# Swapping side chains on a minibinder for an SCP2 domain protein

Near the C-terminus of this SCP2 domain-containing protein from Actinomycetes, short helices present a surface of alanine, leucine, methionine and phenylalanine, bordered by positively charged lysine and arginine. A minibinder of 69 residues, folded into three helices, covers that surface.

Target sequence: MASLEQCRAAAEQLAARLRGDPATDKEPPDPDLIAAARVDRTLSCRLTDLGGFLSARLRDGALENITARAGEPPNPRADIRLAMTGDDLLRLADGSLALAAAMASGRVRVNASFKDLLRLRTLL

Starting binder sequence: DEDVEDFLEFLREMVRAAKGDPEEVENILIELLPNAPYKGDDEDDEEMKAAAKAFLKELRRRRAEEEEE

Predicted complex (target, then binder):
Amino acid sequence: MASLEQCRAAAEQLAARLRGDPATDKEPPDPDLIAAARVDRTLSCRLTDLGGFLSARLRDGALENITARAGEPPNPRADIRLAMTGDDLLRLADGSLALAAAMASGRVRVNASFKDLLRLRTLL
Amino acid sequence: DEDVEDFLEFLREMVRAAKGDPEEVENILIELLPNAPYKGDDEDDEEMKAAAKAFLKELRRRRAEEEEE
Repeated sequence: MASLEQCRAAAEQLAARLRGDPATDKEPPDPDLIAAARVDRTLSCRLTDLGGFLSARLRDGALENITARAGEPPNPRADIRLAMTGDDLLRLADGSLALAAAMASGRVRVNASFKDLLRLRTLL
Repeated sequence: DEDVEDFLEFLREMVRAAKGDPEEVENILIELLPNAPYKGDDEDDEEMKAAAKAFLKELRRRRAEEEEE
């Protein structure tokens, strides 16, 4: 029974791991991943059971500007649009649910280009 | 092409997660095949789109063979 704040905090923890925070990351970012992640992408993640959504920006291999808001309209122009329950977001963030498995089971919906989908897999 | 190989491995992982039932993966691929407007800066997506179509065709072929036998 995840809350919107728990989901926001999980996203912030993921962002900290991507920044290479020594307390949260076993390995520094791979230079090849940095080069591949030079894109600038907007993200929205609708939390289907909570009546809210997360917004963030993927830039230079980092997840930035994470916000959580109640309400419905995710950014309809977000480059990467996700939908899942809050609990499944927590499971993705802590590594207990793989993205491929979540998508294959219909737990997570992703609307993105194929290359952006690969970028998501790399983040998780 | 490493991006294509990575994408194919992701698709294979999805098929394994579907417990060998490729119908759900086929539906996901159909939904993900880009219907987005042309983007000049995403040329690599055309290669991945072709790979996804080939992968989907192979899944359908293998499923048809198993059902016919």

All the structures and binding effects here come from computation, not measurement. Each mutant is compared with the template, meaning the best design so far.

At the outset, binder F10 rests against target L99, A100, M103, L117 and R121. Side chains from all three binder helices gather around target F114, while binder D3 and D44 form salt bridges with target K115.

## D44→E

The D44→E mutant's predicted affinity stays about level with the template's. In helix 3, aspartate and the longer glutamate both form a salt bridge with target K115, whose flexible side chain can presumably accommodate either length. The template keeps D44.

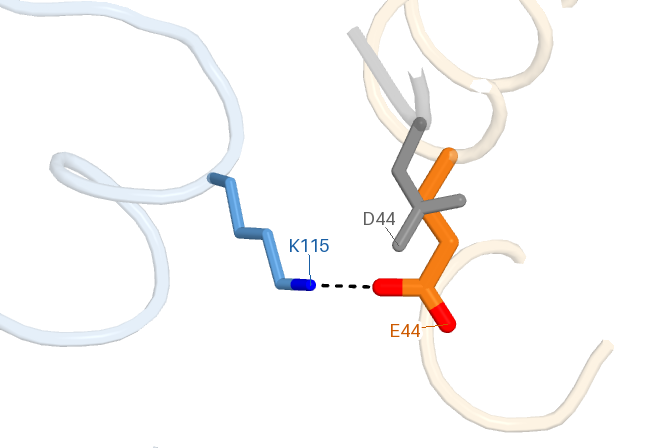
Binder swap D44→E beside target K115, with the old side chain in gray, the new one in orange and target residues in blue. In every panel, a dashed line is a polar contact in that particular model; a bond that most other predictions lack is treated as absent in the text.

## A52→R

For binding to the target, A52→R is predicted to be unfavorable. The small alanine in helix 3 sits against target F114, but with arginine there, the binder cannot be placed reliably on the target. A long, charged side chain may fit poorly beside the ring. A52 stays.

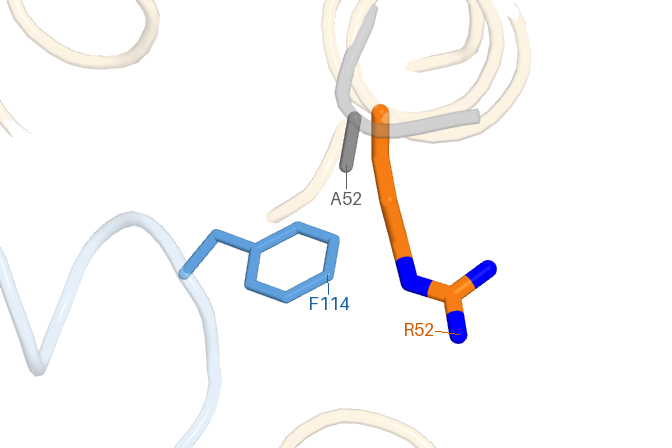
Binder swap A52→R, shown with target F114.

## M14→F

A note on M14→F: it weakens predicted affinity. Methionine in helix 1 touches target A100, whereas phenylalanine meets target M103 and A104. Binder F10 trades target L99 for L118, and binder D6 and I28 lose target L118 and M103, respectively. The rigid ring seems to disturb the surrounding packing, and the swap is dropped.

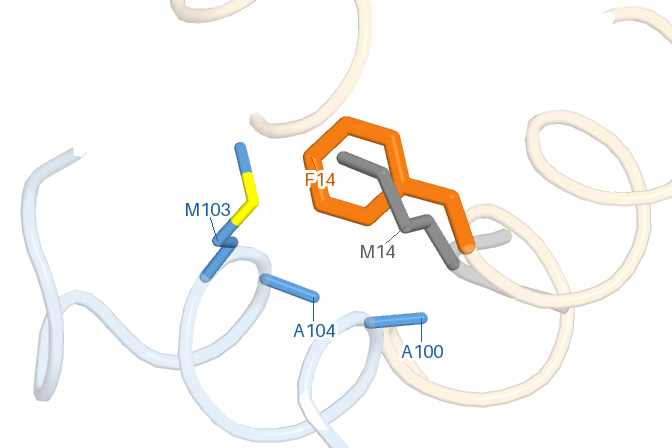
Binder swap M14→F with target A100, M103 and A104.

## E24→A

Compared with the template, the binder carrying E24→A shows essentially no change in computed affinity. Glutamate in helix 2 only grazes target A104, and so does alanine. The charge appears to contribute little here, and the template is unchanged.

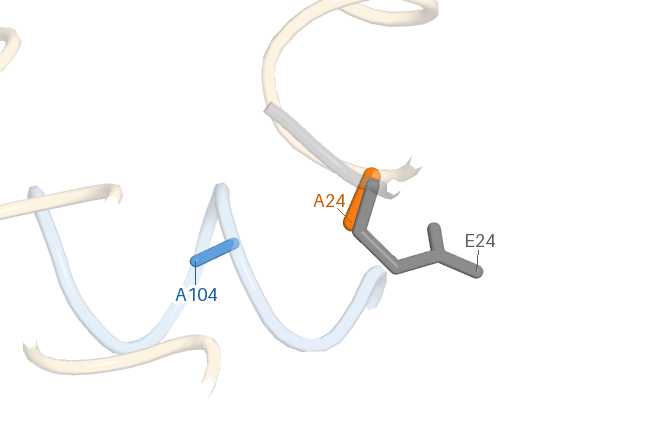
Binder swap E24→A next to target A104.

## L33→W

In terms of predicted binding, L33→W is neither a gain nor a loss. Leucine, in the loop after helix 2, leans on target F114. Tryptophan keeps that contact but finds no new partner, so its extra surface apparently goes unused. It is not carried forward.

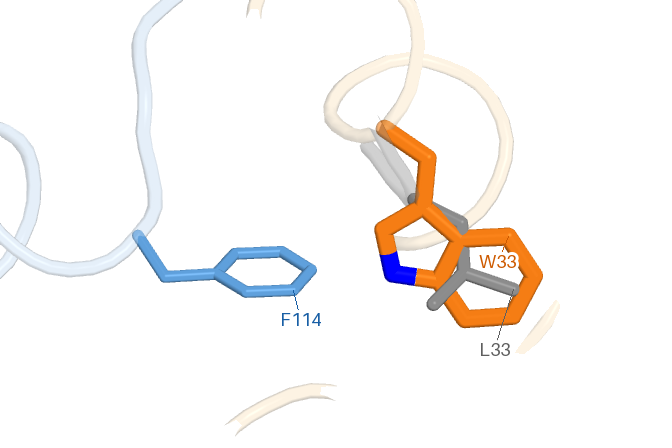
Binder swap L33→W beside target F114.

## E13→S

So here's the deal with E13→S: the mutant is expected to bind about the same. Glutamate in helix 1 lies against target A100, which the shorter serine hardly reaches. Meanwhile, binder E24 settles onto target A104, perhaps making up the difference. E13 remains.

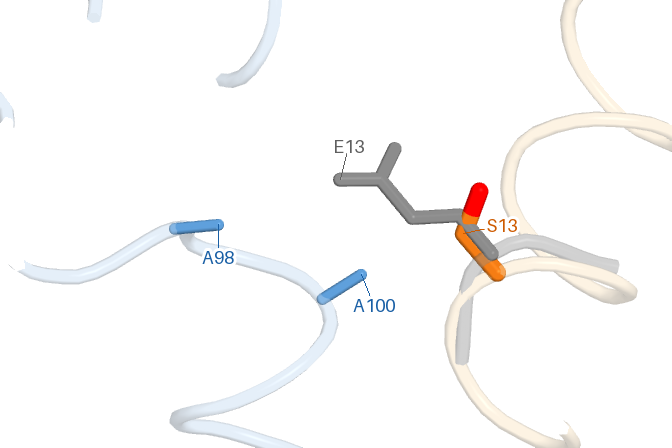
Binder swap E13→S with target A98 and A100.

## L32→E and M48→Q

With L32→E and M48→Q together, predicted affinity sinks below the template's. L32 in helix 2 touches target F114, and M48 in helix 3 covers target F114, K115 and L118. The mutant has no dependable modelled arrangement on the target. Making the surroundings of that phenylalanine more polar is a plausible cause, though neither swap can be singled out. Both are dropped.

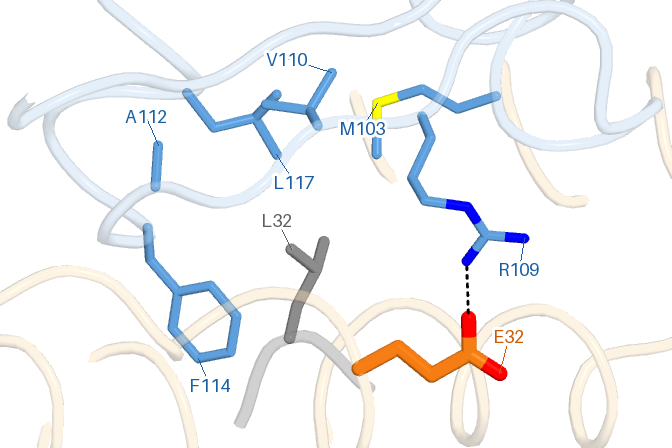
Binder swap L32→E with target M103, R109, V110, A112, F114 and L117.

## A52→T

A52→T has no appreciable predicted effect on binding. Threonine preserves this helix 3 contact with target F114, although binder D45 loses its hydrogen bond to the backbone of target K115. Taken with the arginine result, this suggests room for a modest, uncharged increase in size. The template keeps alanine.

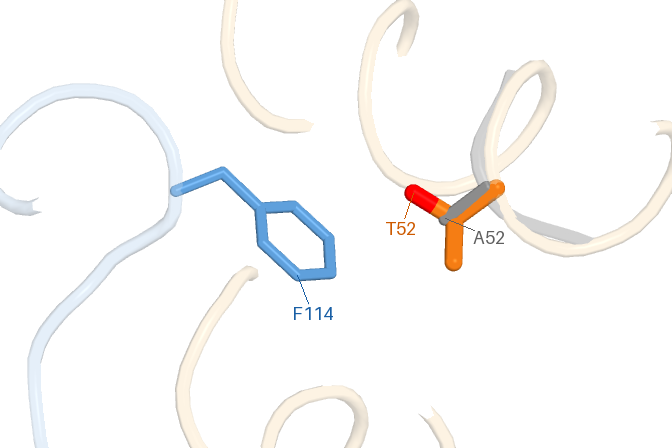
Binder swap A52→T beside target F114.

## L33→N

The thing to note about L33→N is that it improves predicted affinity. This loop position gives up its contact with target F114, and asparagine finds no lasting partner. Nearby, however, the backbone of binder E31 gains a hydrogen bond to target N111.

Asparagine readily adopts turn conformations, so it may let this stretch lie differently against the target, where leucine and tryptophan both stayed on the ring. This mutant becomes the template.

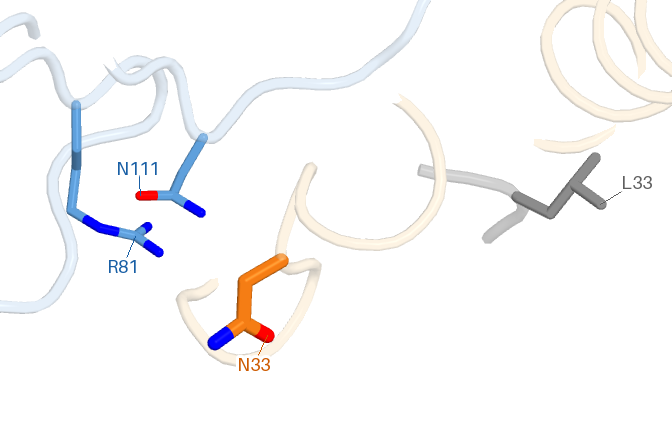
Binder swap L33→N with target R81 and N111, the old binder overlaid on the new pose.

## P37→E

Relative to the template, the binder with P37→E shows about the same modelled affinity. The loop proline skims target R77, A78 and D79, while glutamate brushes only R77. Opposite charges are close, but no salt bridge appears. P37 stays.

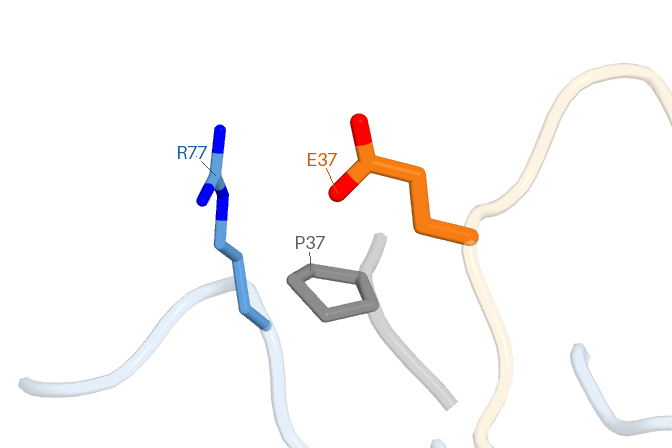
Binder swap P37→E near target R77.

## E24→V and E68→A

For predicted binding, the pair E24→V and E68→A is an improvement over the template. Valine in helix 2 nestles against target A104, which glutamate only grazed. Position 68, at the end of helix 3, has no stable target contact before or after.

Valine may supply nonpolar bulk that the earlier alanine lacked, but E68→A could also matter through overall charge or helix stability. The credit cannot be divided, and both swaps enter the template.

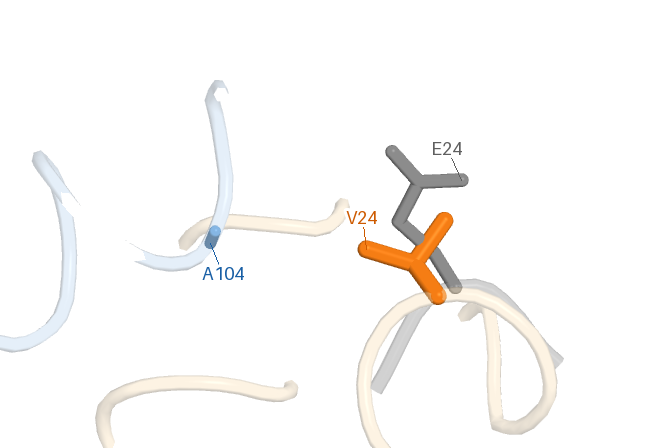
Binder swap E24→V beside target A104.

## L32→F and K49→R

Here's how L32→F with K49→R turns out: it is expected to bind worse. In the current template, L32 in helix 2 touches target V110, F114 and L117 and shares a backbone hydrogen bond with target A112. Phenylalanine extends the packing to target M103, A112 and S113, but that bond disappears, as does the one from binder E31 to target N111. In helix 3, K49 and R49 both touch target F114.

The larger ring may pry the backbones apart, though its effect is not isolated. Neither swap is kept.

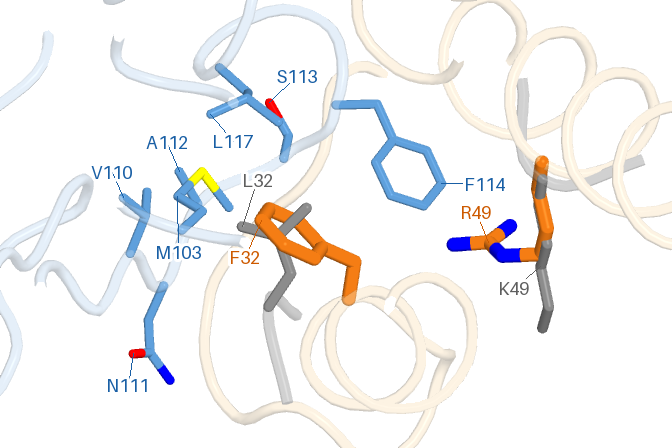
Binder swaps L32→F and K49→R with target M103, V110, N111, A112, S113, F114 and L117.

## F10→N

The F10→N mutant's predicted affinity falls far below the template's. From helix 1, phenylalanine spans target L99, A100, M103, L117 and R121, of which asparagine retains only R121. Elsewhere, binder P34 gains target N111 and binder K39 loses target D79. A small polar amide probably leaves this greasy patch poorly covered. F10 stays.

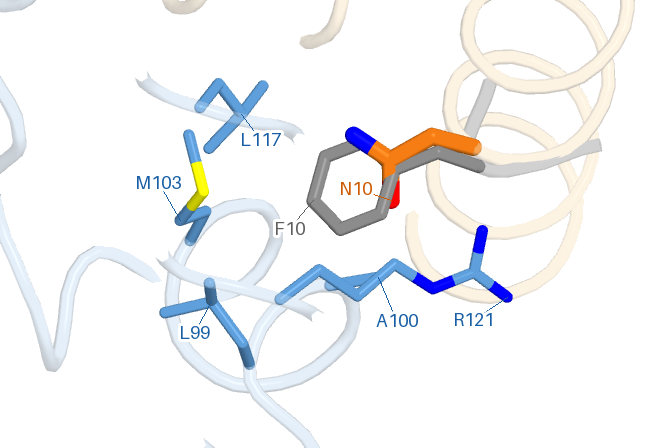
Binder swap F10→N with target L99, A100, M103, L117 and R121.

## F10→I and L32→T

Together, F10→I and L32→T are predicted to have little net effect on binding. Isoleucine in helix 1 contacts target L118 and R121, giving up most of phenylalanine's partners. Threonine in helix 2 loses target L117, but keeps V110, F114 and the backbone bond with A112, and adds a hydrogen bond to the backbone of target V110. Binder D3, L29 and Y38 gain target L118, F114 and R77, respectively.

So a ring at position 10 looks dispensable in this combination. Isoleucine's nonpolar character may suffice, or the other gains may offset a loss. The template is unchanged.

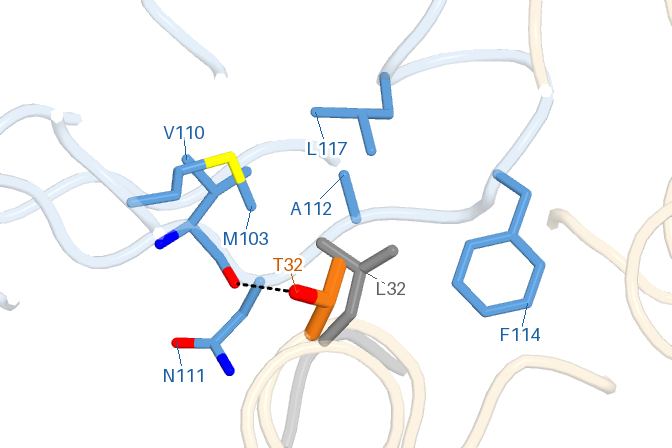
Binder swap L32→T with target M103, V110, N111, A112, F114 and L117.

## E46→R

A note on E46→R: it raises computed affinity. Neither side chain at this helix 3 position holds a contact with the target. Elsewhere, binder L29 meets target F114, and the backbones of binder L32 and N33 gain hydrogen bonds to target N111 and R81, respectively. Binder F7 loses target L118, I28 loses target A104, and K39 loses target D79.

The effect looks indirect. Position 46 sits in a very acidic stretch of the binder, where arginine might ease internal repulsion. R46 joins the template.

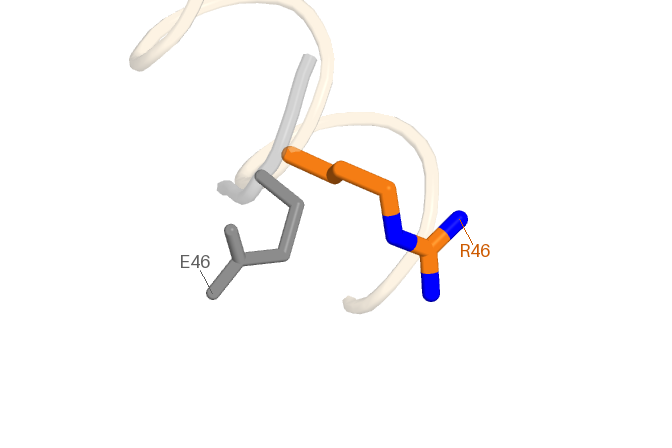
Binder swap E46→R, with no target residue close enough to draw.

## Y38→D

Compared with the template, the binder carrying Y38→D shows a loss of predicted affinity. The loop tyrosine lies across target V39, D40 and R41, while aspartate makes no persistent contact. Binder N33 also loses its backbone bond to target R81, and binder P34 leaves target A112 and S113. The broad ring seems to help hold the loop in place, and Y38 stays.

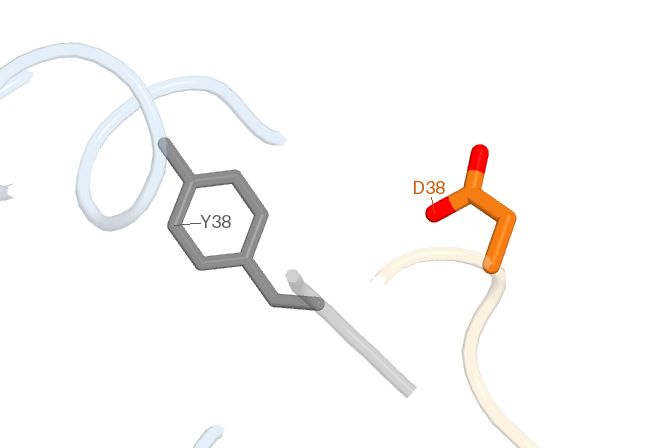
Binder swap Y38→D, with the old binder overlaid on the new pose and no target residue near enough to draw.

## D6→R

In terms of modelled binding, D6→R is a step backward. Either residue at this helix 1 position touches target L118. Binder E13 gains target A100, but the binder's loop loses several links: N33 to target R81, P34 to target A112, and N35 to the backbone of target R77. Positive charge may be unwelcome near target R121, though that does not directly explain the loop changes. D6 remains.

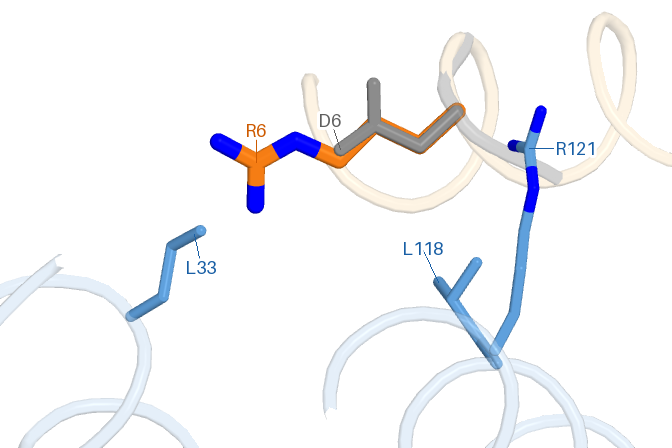
Binder swap D6→R with the target's own L33, L118 and R121.

## I28→L and D44→E

So here's the deal with I28→L plus D44→E: the mutant is predicted to bind far worse. Position 28 in helix 2 still touches target M103, and position 44 in helix 3 still pairs with target K115. Binder M14 and L32 gain packing against target M103 and A112, respectively. However, binder L32 and N33 lose their backbone bonds to target N111 and R81, and binder P34 loses target S113.

D44→E alone was neutral, which casts suspicion on leucine's different branching, but that result came from an earlier template. Both swaps are dropped.

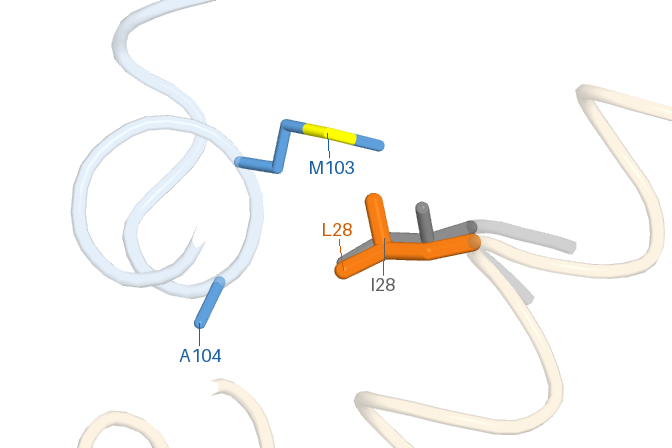
Binder swap I28→L with target M103 and A104.

## L8→R

The L8→R mutant's predicted affinity drops below the template's. Neither residue at this helix 1 position makes a sustained target contact. Binder F7 and M48 gain target L118, while binder N33 and N35 lose their hydrogen bonds to target R81 and R77. Leucine may support the binder's own fold, but the contacts leave the cause open. L8 stays.

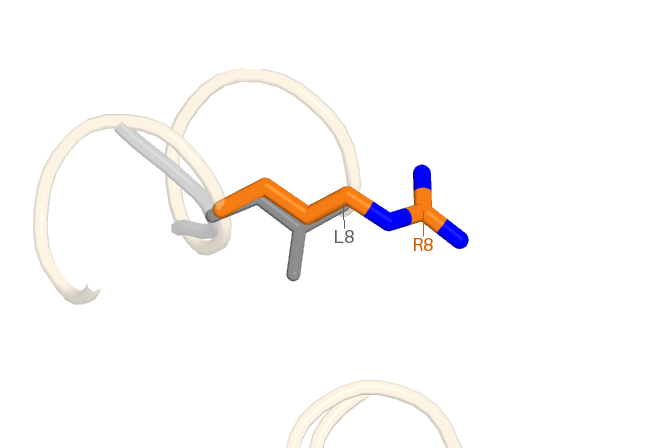
Binder swap L8→R, with no target residue within drawing range.

## The resulting design

The best design overall carries E24→V, L33→N, E46→R and E68→A. It is predicted to bind far better than the starting binder, and its interface is modelled with confidence.

Final binder sequence: DEDVEDFLEFLREMVRAAKGDPEVVENILIELNPNAPYKGDDEDDREMKAAAKAFLKELRRRRAEEEAE

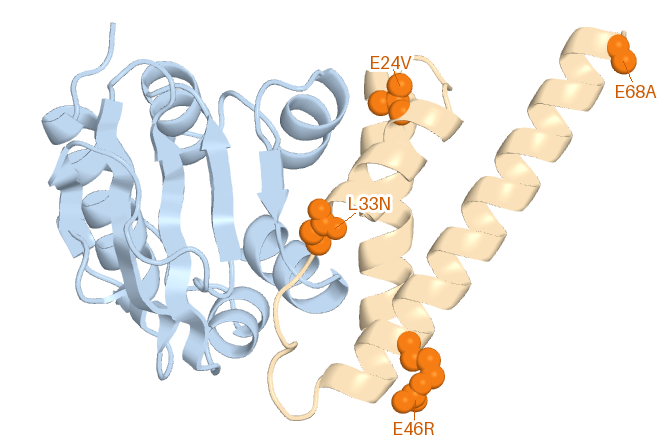
The whole final complex, with the target in pale blue, the binder in pale orange and side chains that differ from the start as orange spheres.

## What this target wants from a binder

The predictions favor nonpolar cover for the target's helical patch. Binder F7, L29, L32 and M48, along with K49, surround target F114. Binder F10 spans the surface around target M103 and L117, while M14, A17, V24 and I28 line the target helix from A100 to A104. Position 10 appears to need hydrophobic bulk, and position 52 a small side chain such as alanine or threonine.

At the rim, the favored design meets positive charges with acids. Binder D3 and D44 pair with target K115, D41 with target R119, and E13 with target R121. Binder D45 hydrogen-bonds to the backbone of target F114 and K115.

The predictions also favor a closely seated stretch from binder E31 to Y38, with asparagine at 33, tyrosine at 38 and hydrogen bonds to target R41, R77, A78, R81, N111 and A112. Losing bonds in this stretch repeatedly accompanies weaker predicted binding, even when the swap lies elsewhere. Away from the interface, arginine is preferred to glutamate at binder position 46.

The binder swaps to avoid, according to the predictions, are asparagine at 10, phenylalanine at 14, aspartate at 38 and arginine at 6, 8 or 52. The same goes for three pairs: L32→E with M48→Q, L32→F with K49→R, and the seemingly conservative I28→L with D44→E.